Biochemist: Which surface of the target, a DUF192 domain-containing protein from Alphaproteobacteria, does this nanobody cover? Here are the sequences, each numbered sequentially, without an antibody numbering scheme.

Target: MIVSRDGARRHAFRVEMAVEPYQQMVGLMFRDHVAPDEGMLFDWGTPRESSMWMRNTLIPLDMLFIAADGRIHRIAERTVPHSLAPIPSGGPVRATLELAGGTAERLGIRVGDRVLHRIFGTAP

Starting nanobody: EVQLVESGGGLVQPGGSLRLSCAASGVTFSDNLMGWFRQAPGKGREFVATHDRRDGSYRTNYADSVKGRFTISRDNAGNSVYLQMNSLRAEDTAVYYCLFGEYSGGLPTRLSAYWGQGTQVTVSS

Backbone model:
């Protein structure tokens, strides 16, 4: 769940977890659809600089780079399908959440919003 | 750039065996993951098996549907991966794709996969 800084907005997502290296390497490659309430949460284990890219990715994505406390550090919106350009986190992050492209704009999700999930200690 | 060449697919009867091969070229880092995914008609790509090599050791993973029937291995140089498929069933029919991913400095570099062109496996009586 993503909660705005003031707590007034809440958005629930059903996420696949990418924990194992092969899950993280494959991500959403070759998916032709991501539902508006679905996504993939990449669990990096410990905070680290990460880079994402759109190799073999057929649809635009929004990438939310999430700090250890669950705060969204950076958002890369509507990433370009098939692009090999690296998309860096811009600093150490605990996780990356990939959503359907345009979700952040549509729902008003912003940097500083908080992700509620057990990996951040922000939910049970 | 990493390039992958798959081979070994074909037509086989239920209960039969096949051995798939995937040769990687352009490999820069000795720490890397190789493996196999498959795609049946009308379905997404499904995980089959991986051979994850790091720090002179390795870990294998298998999908539950293939455990005990499929074995993943590598050659001595570690640039080719093999999938020994025994006790094949009709539901194993799919295009099998080789997967390659690299680690640099013990960390994933650009957490992205390279894929082969696929090799068809058909299990039919």
């Amino acid at each position: 769940m993503i909660v705005s800084r003031d707590g007034a907005r809440r958005h629930a997502f059903r996420v696949e977890m990418a924990v194992e290296p092969y899950q993280q390497m494959v991500g959403l490659m070759f998916r032709d659809h991501v539902a508006p309430d679905e996504g993939m949460l990449f669990d990096w284990g410990t905070p680290r600089e990460s880079s994402m890219w759109m190799r073999n990715t057929l649809i635009p994505l929004d990438m939310l780079f999430i700090a250890a406390d669950g705060r969204i550090h950076r958002i890369a919106e509507r990433t370009v399908p098939h692009s090999l350009a690296p998309i860096p986190s811009g600093g150490p992050v605990r996780a990356t959440l990939e959503l359907a492209g345009g979700t952040a704009e549509r729902l008003g999700i912003r940097v500083g919003d908080r992700v509620l999930h057990r990996i951040f200690g922000t939910a049970p | 750039e990493v390039q992958l060449v798959e081979s070994g697919g074909g037509l086989v009867q239920p209960g039969g065996s096949l051995r798939l091969s995937c040769a990687a070229s352009g490999v820069t880092f000795s720490d890397n993951l190789m493996g196999w995914f498959r795609q049946a008609p009308g379905k997404g790509r499904e995980f089959v098996a991986t051979h994850d090599r790091r720090d002179g050791s390795y870990r294998t993973n298998y999908a539950d549907s293939v455990k005990g029937r499929f074995t993943i291995s590598r050659d001595n140089a570690g640039n080719s991966v093999y999938l020994q498929m025994n006790s094949l069933r009709a539901e194993d029919t799919a295009v099998y794709y080789c997967l390659f991913g690299e680690y640099s400095g013990g960390l994933p570099t650009r957490l992205s996969a390279y894929w082969g062109q696929g090799t068809q496996v058909t299990v039919s009586s």

Structural biologist: It covers a largely hydrophobic helical patch, target P21, Y22, M25 and V26, and nearby loops bearing F30, W44, W53 and R55. Every structure and binding effect here is a computed prediction, not a measurement. I label the target's residues as such; the rest are the nanobody's.

Biochemist: With the starting design as our reference, what do L33I, L99P and R110V do?

Structural biologist: They are predicted to destabilize the complex severely. In the reference, CDR1's L33 rests against target P21, Y22 and M25, while CDR3's L99 meets target V26 and R110 grazes target S51. The variant cannot be placed reliably, though proline might distort the base of CDR3.

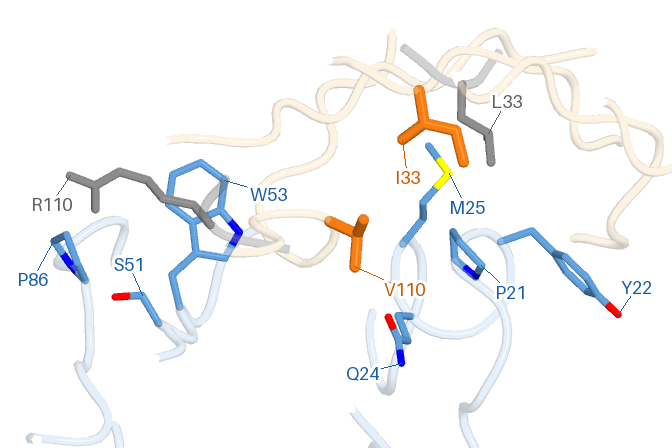
L33I and R110V near target P21, Y22, M25 and S51, with old side chains gray, new ones orange and target residues blue. These views use one predicted model apiece and draw its polar contacts as dashes; the text follows the consensus of the predictions, so the two can differ.

Biochemist: And L99A, E102D and Y103L, all in CDR3?

Structural biologist: Predicted binding is reduced. L99 covers target V26, Y103 covers target P21 and M25, and E102 skims that methionine. Smaller side chains may leave the helix underpacked, but the new pose is uncertain.

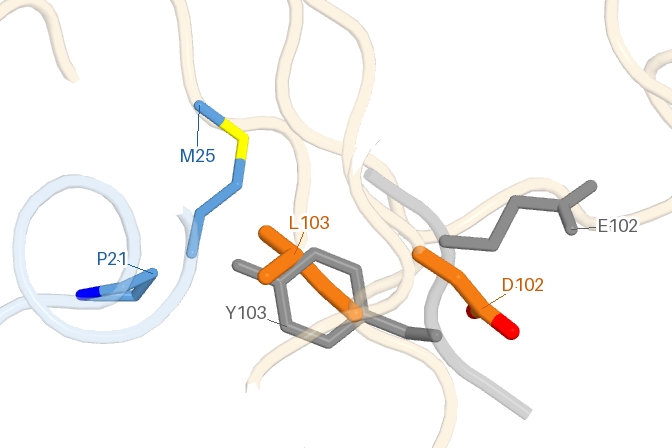
Y103L and E102D beside target P21 and M25.

Biochemist: What about R54L with E102M?

Structural biologist: Predicted binding is essentially unchanged, so the reference stays. Position 54, in CDR2, makes no lasting contact either way, and methionine at 102 only brushes target M25, as glutamate does. Both seem peripheral.

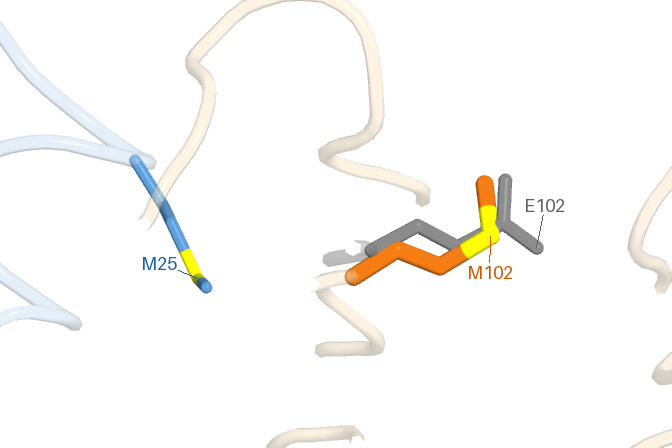
E102M beside target M25.

Biochemist: How does Y103F with Y114R fare?

Structural biologist: The modelled interaction gets stronger, and this variant becomes the reference. F103 keeps the contacts with target P21 and M25, which apparently need no hydroxyl. R114, like the tyrosine, lies against target R55, despite their shared charge. Contacts also appear from F37 to target Y22, L107 to target R48 and P108 to target P21. Neither replacement can be credited alone.

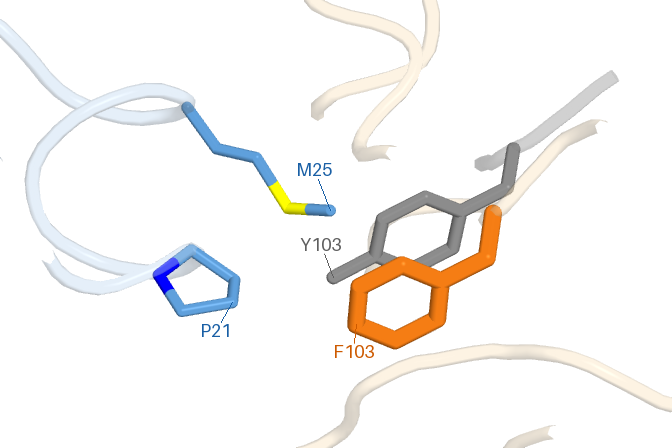
Y103F beside target P21 and M25.

Biochemist: Next, G101R and S112Y?

Structural biologist: The predicted effect is strongly negative. These small CDR3 residues lightly touch target M25 and W53, respectively. Bulky substitutes may not fit, but there is no dependable pose to confirm that.

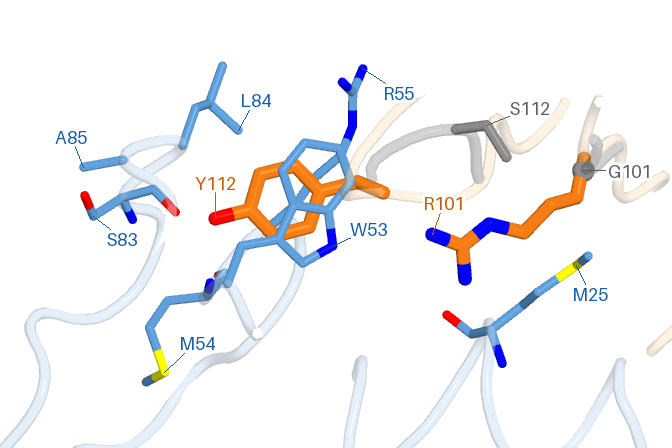
S112Y and G101R near target M25 and W53, with the variant overlaid on the reference pose.

Biochemist: What happens with L107Y and R114K?

Structural biologist: Predicted binding is reduced. Y107 keeps the contact with target R48 and adds a hydrogen bond to target T46. Lysine, however, retains the like charge near target R55 without arginine's packing. E1 also loses its salt bridge to that residue, and L99 leaves target V26, which may outweigh the new bond.

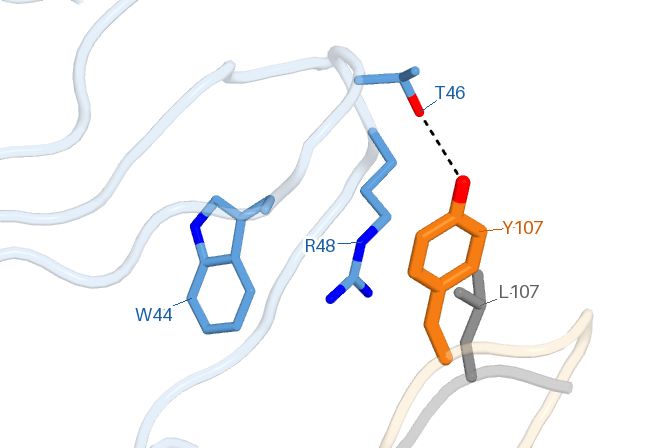
L107Y near target W44, T46 and R48.

Biochemist: And L33W, F103M and L111P?

Structural biologist: They are predicted to be highly damaging. L33 and F103 cover target P21 and M25, and CDR3's L111 sits against target W53 and P86. The variant's placement is unclear, so crowding by tryptophan or a kink from proline is conjecture.

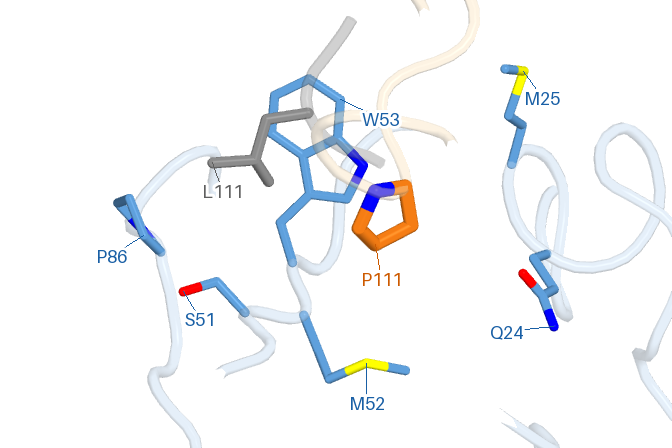
L111P near target W53 and P86, with the variant overlaid on the reference pose.

Biochemist: How about L33N, E102D and A113V?

Structural biologist: The modelled interaction gets much weaker. All three original residues meet target M25, E102 only faintly. Polar asparagine may suit that greasy surface poorly, and valine may crowd it, but no trustworthy pose emerges.

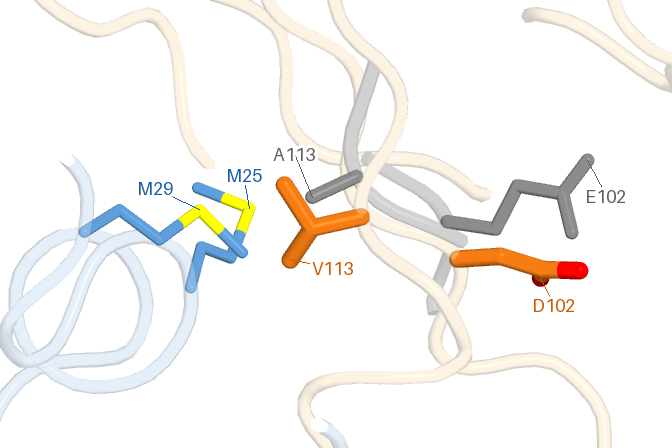
A113V and E102D near target M25 and M29.

Biochemist: What do T50M and R114L give?

Structural biologist: The predicted effect is negative. In CDR2, M50 meets target Y22 just as threonine does. Leucine removes the like charge but hardly reaches target R55, and E1's salt bridge disappears. Staying against that arginine may matter more than avoiding repulsion.

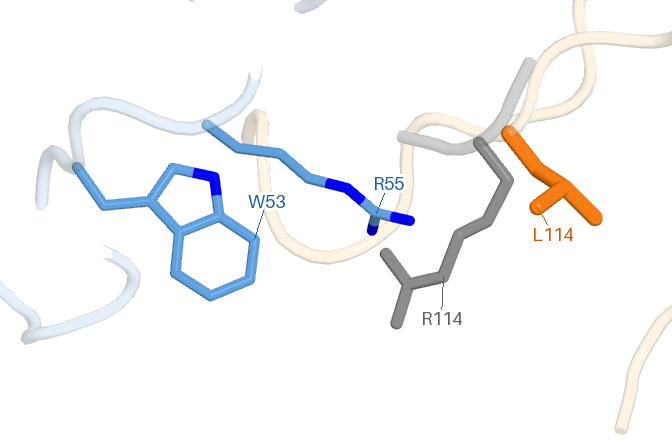
R114L near target W53 and R55.

Biochemist: And R110Y with S112A?

Structural biologist: The pair is predicted to destabilize the complex. In this reference, R110 lies against target Q24, F42, W44 and M52, hydrogen bonding to the backbone of target Q24. Tyrosine gives up that bond and target F42 and W44 for target M25 and W53, possibly a poor exchange. Position 112 still just grazes target W53.

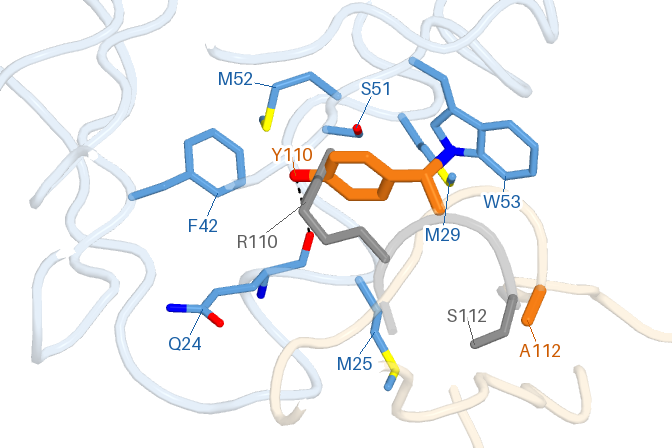
R110Y and S112A near target Q24, M25, F42, M52 and W53.

Biochemist: What about L107G and L111I?

Structural biologist: They are predicted to be tolerated, with no clear gain, so the reference stands. Glycine nearly loses target R48, but G106 makes a backbone hydrogen bond to it, perhaps compensating. I111 stays hydrophobic against target W53, trading target P86 for S51.

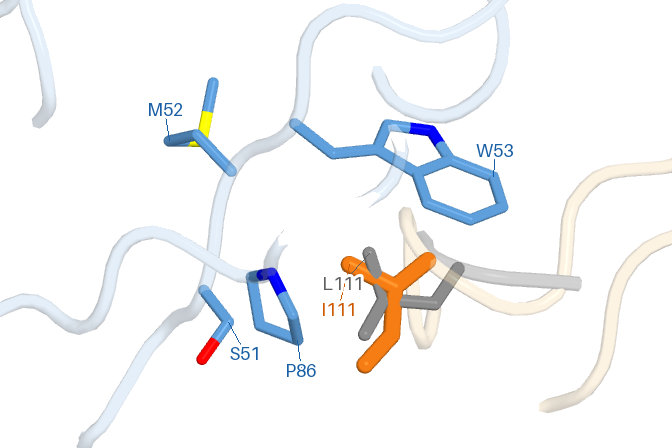
L111I among target S51, M52, W53 and P86.

Biochemist: And T50M with R114W?

Structural biologist: Predicted binding is reduced. M50 keeps target Y22, but tryptophan scarcely contacts target R55, and E1's salt bridge goes again. As with leucine, the accompanying T50M could share the blame.

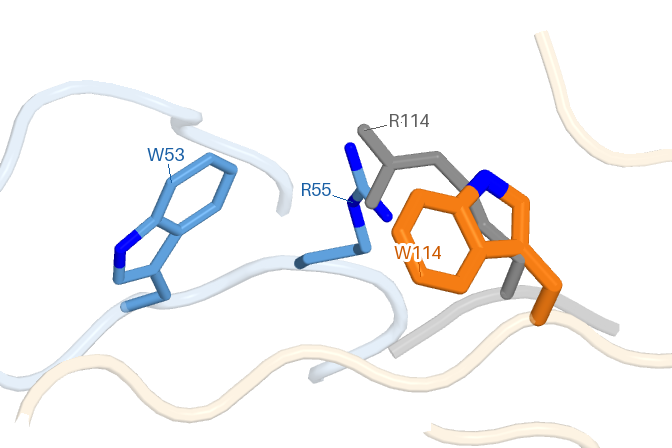
R114W near target W53 and R55.

Biochemist: How do Y58D, F103Y and L111G fare?

Structural biologist: The modelled interaction gets weaker. CDR2 position 58 stays clear of the target, and Y103 keeps phenylalanine's partners. G111 exchanges packing against target W53 and P86 for backbone hydrogen bonds to target M25 and R55. That lost hydrophobic contact may matter, as may the loss of R59's salt bridge to target E20.

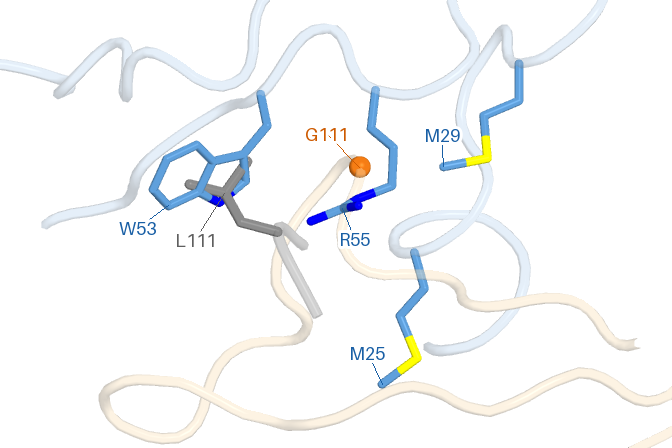
L111G near target M25, W53 and R55, with the reference nanobody overlaid on the new pose.

Biochemist: What of L33Y with R110T?

Structural biologist: They are predicted to be damaging. Y33 keeps leucine's partners, while T110 retains only target W44 and hydrogen bonds to the backbone of target S51. L99 loses target V26 and F103 loses target M25, perhaps because the larger Y33 shifts the helix contacts.

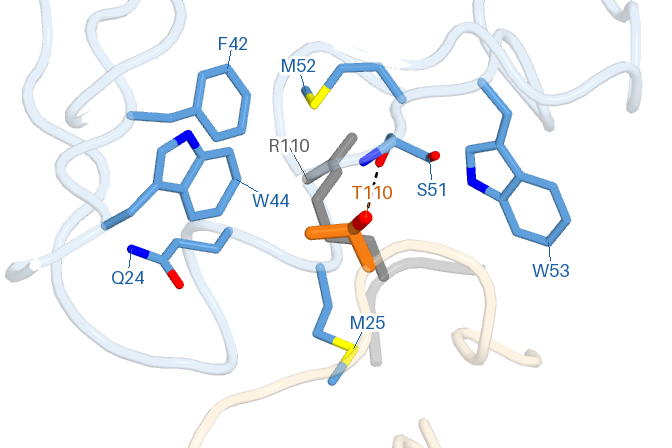
R110T near target Q24, W44, S51 and M52.

Biochemist: And L107T, T109L and R110T?

Structural biologist: This combination is predicted to be advantageous and becomes the reference. T107 keeps target R48, and position 109 still only skims target M25. T110 nestles against target Q24 and W44, its backbone partner now target S51 instead of Q24, while L111 gains target M52. The helix contacts survive, which casts suspicion on L33Y in the previous variant, though no single replacement is isolated.

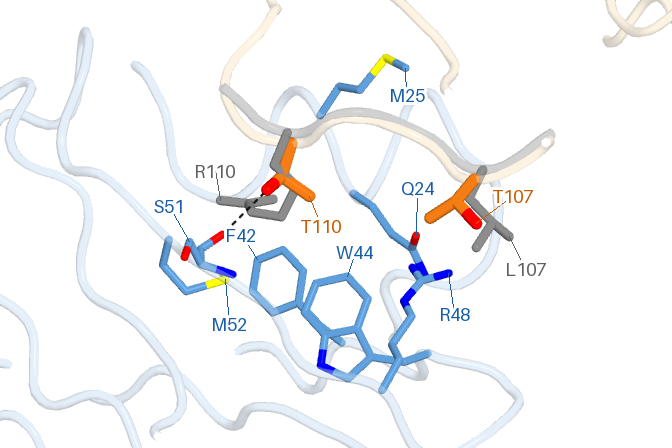
R110T and L107T near target Q24, W44, R48 and S51.

Biochemist: What do L33Y, L109F and L111Y do?

Structural biologist: Predicted binding is sharply reduced. F109 now lies against target P21 and M25. Y111 leaves target S51 and P86 and reaches target L28 and E98, hydrogen bonding to both. But Y33 and F37 lose target Y22, L99 loses target V26, and T107 loses target R48. The rings seem to gain contacts by disturbing the established fit.

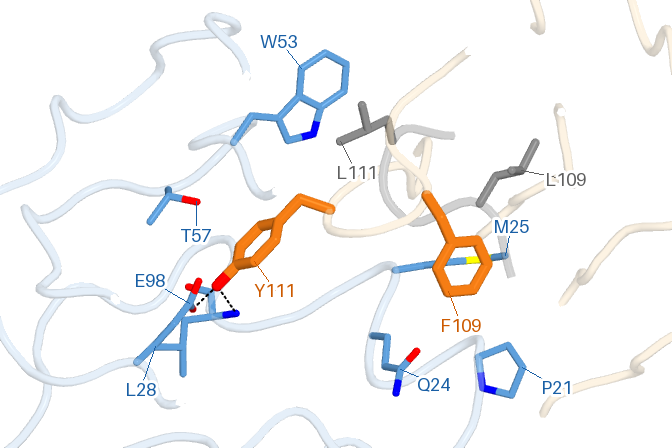
L111Y and L109F near target P21, M25, L28 and E98, with the reference nanobody overlaid on the new pose.

Biochemist: How about R59Q with S112G?

Structural biologist: The predicted effect is strongly negative. Neutral glutamine loses CDR2's salt bridge to target E20, a plausible cause. Glycine also gives up a faint contact with target M25 and may loosen CDR3.

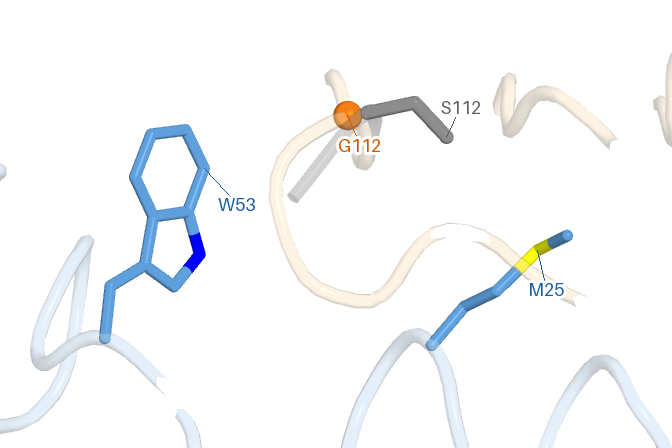
S112G near target M25 and W53.

Biochemist: And F103V with L111E?

Structural biologist: The modelled interaction gets far weaker. Valine loses target P21 and scarcely reaches target M25. Glutamate keeps only target W53, losing target S51, M52 and P86. Shrinking one hydrophobic side chain and charging another probably undermines both patches.

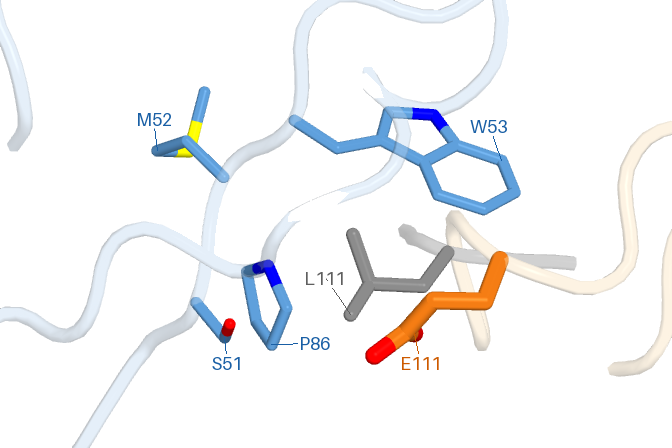
L111E among target S51, M52, W53 and P86.

Biochemist: Which design is best overall, and what does this target want?

Structural biologist: The best carries Y103F, L107T, T109L, R110T and Y114R. Its predicted binding is much improved over the start, with moderate confidence in the interface.

Final nanobody: EVQLVESGGGLVQPGGSLRLSCAASGVTFSDNLMGWFRQAPGKGREFVATHDRRDGSYRTNYADSVKGRFTISRDNAGNSVYLQMNSLRAEDTAVYYCLFGEFSGGTPLTLSARWGQGTQVTVSS

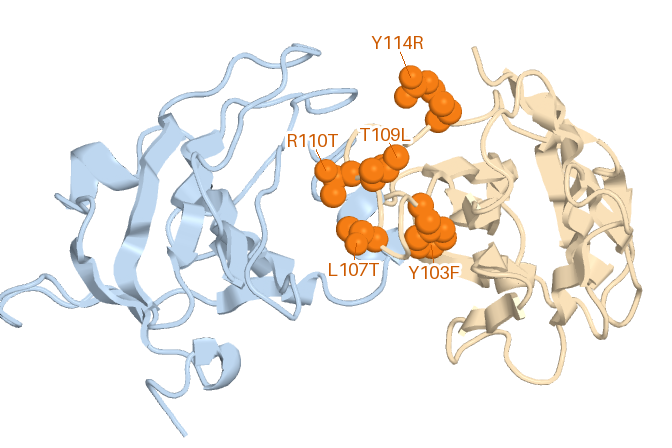
The final complex, with the target pale blue, the nanobody pale orange and side chains differing from the start as orange spheres.

The predictions favor hydrophobic cover for target P21, Y22, M25 and V26, supplied by L33, L99 and F103, with framework F37, F47 and W115 alongside. They favor a leucine-sized hydrophobe at 111 against target W53, R59 paired with target E20, and arginine at 114 against target R55. Threonine at 110 suits target W44 and the S51 backbone, at least alongside T107 and L109.

They disfavor variants with large rings at 33, proline at 99 or 111, charge at 111, or bulk at 101 and 112. Because the replacements come in groups, these preferences are inferences. Above all, avoid gaining new contacts at the expense of the hydrophobic fit on the helix.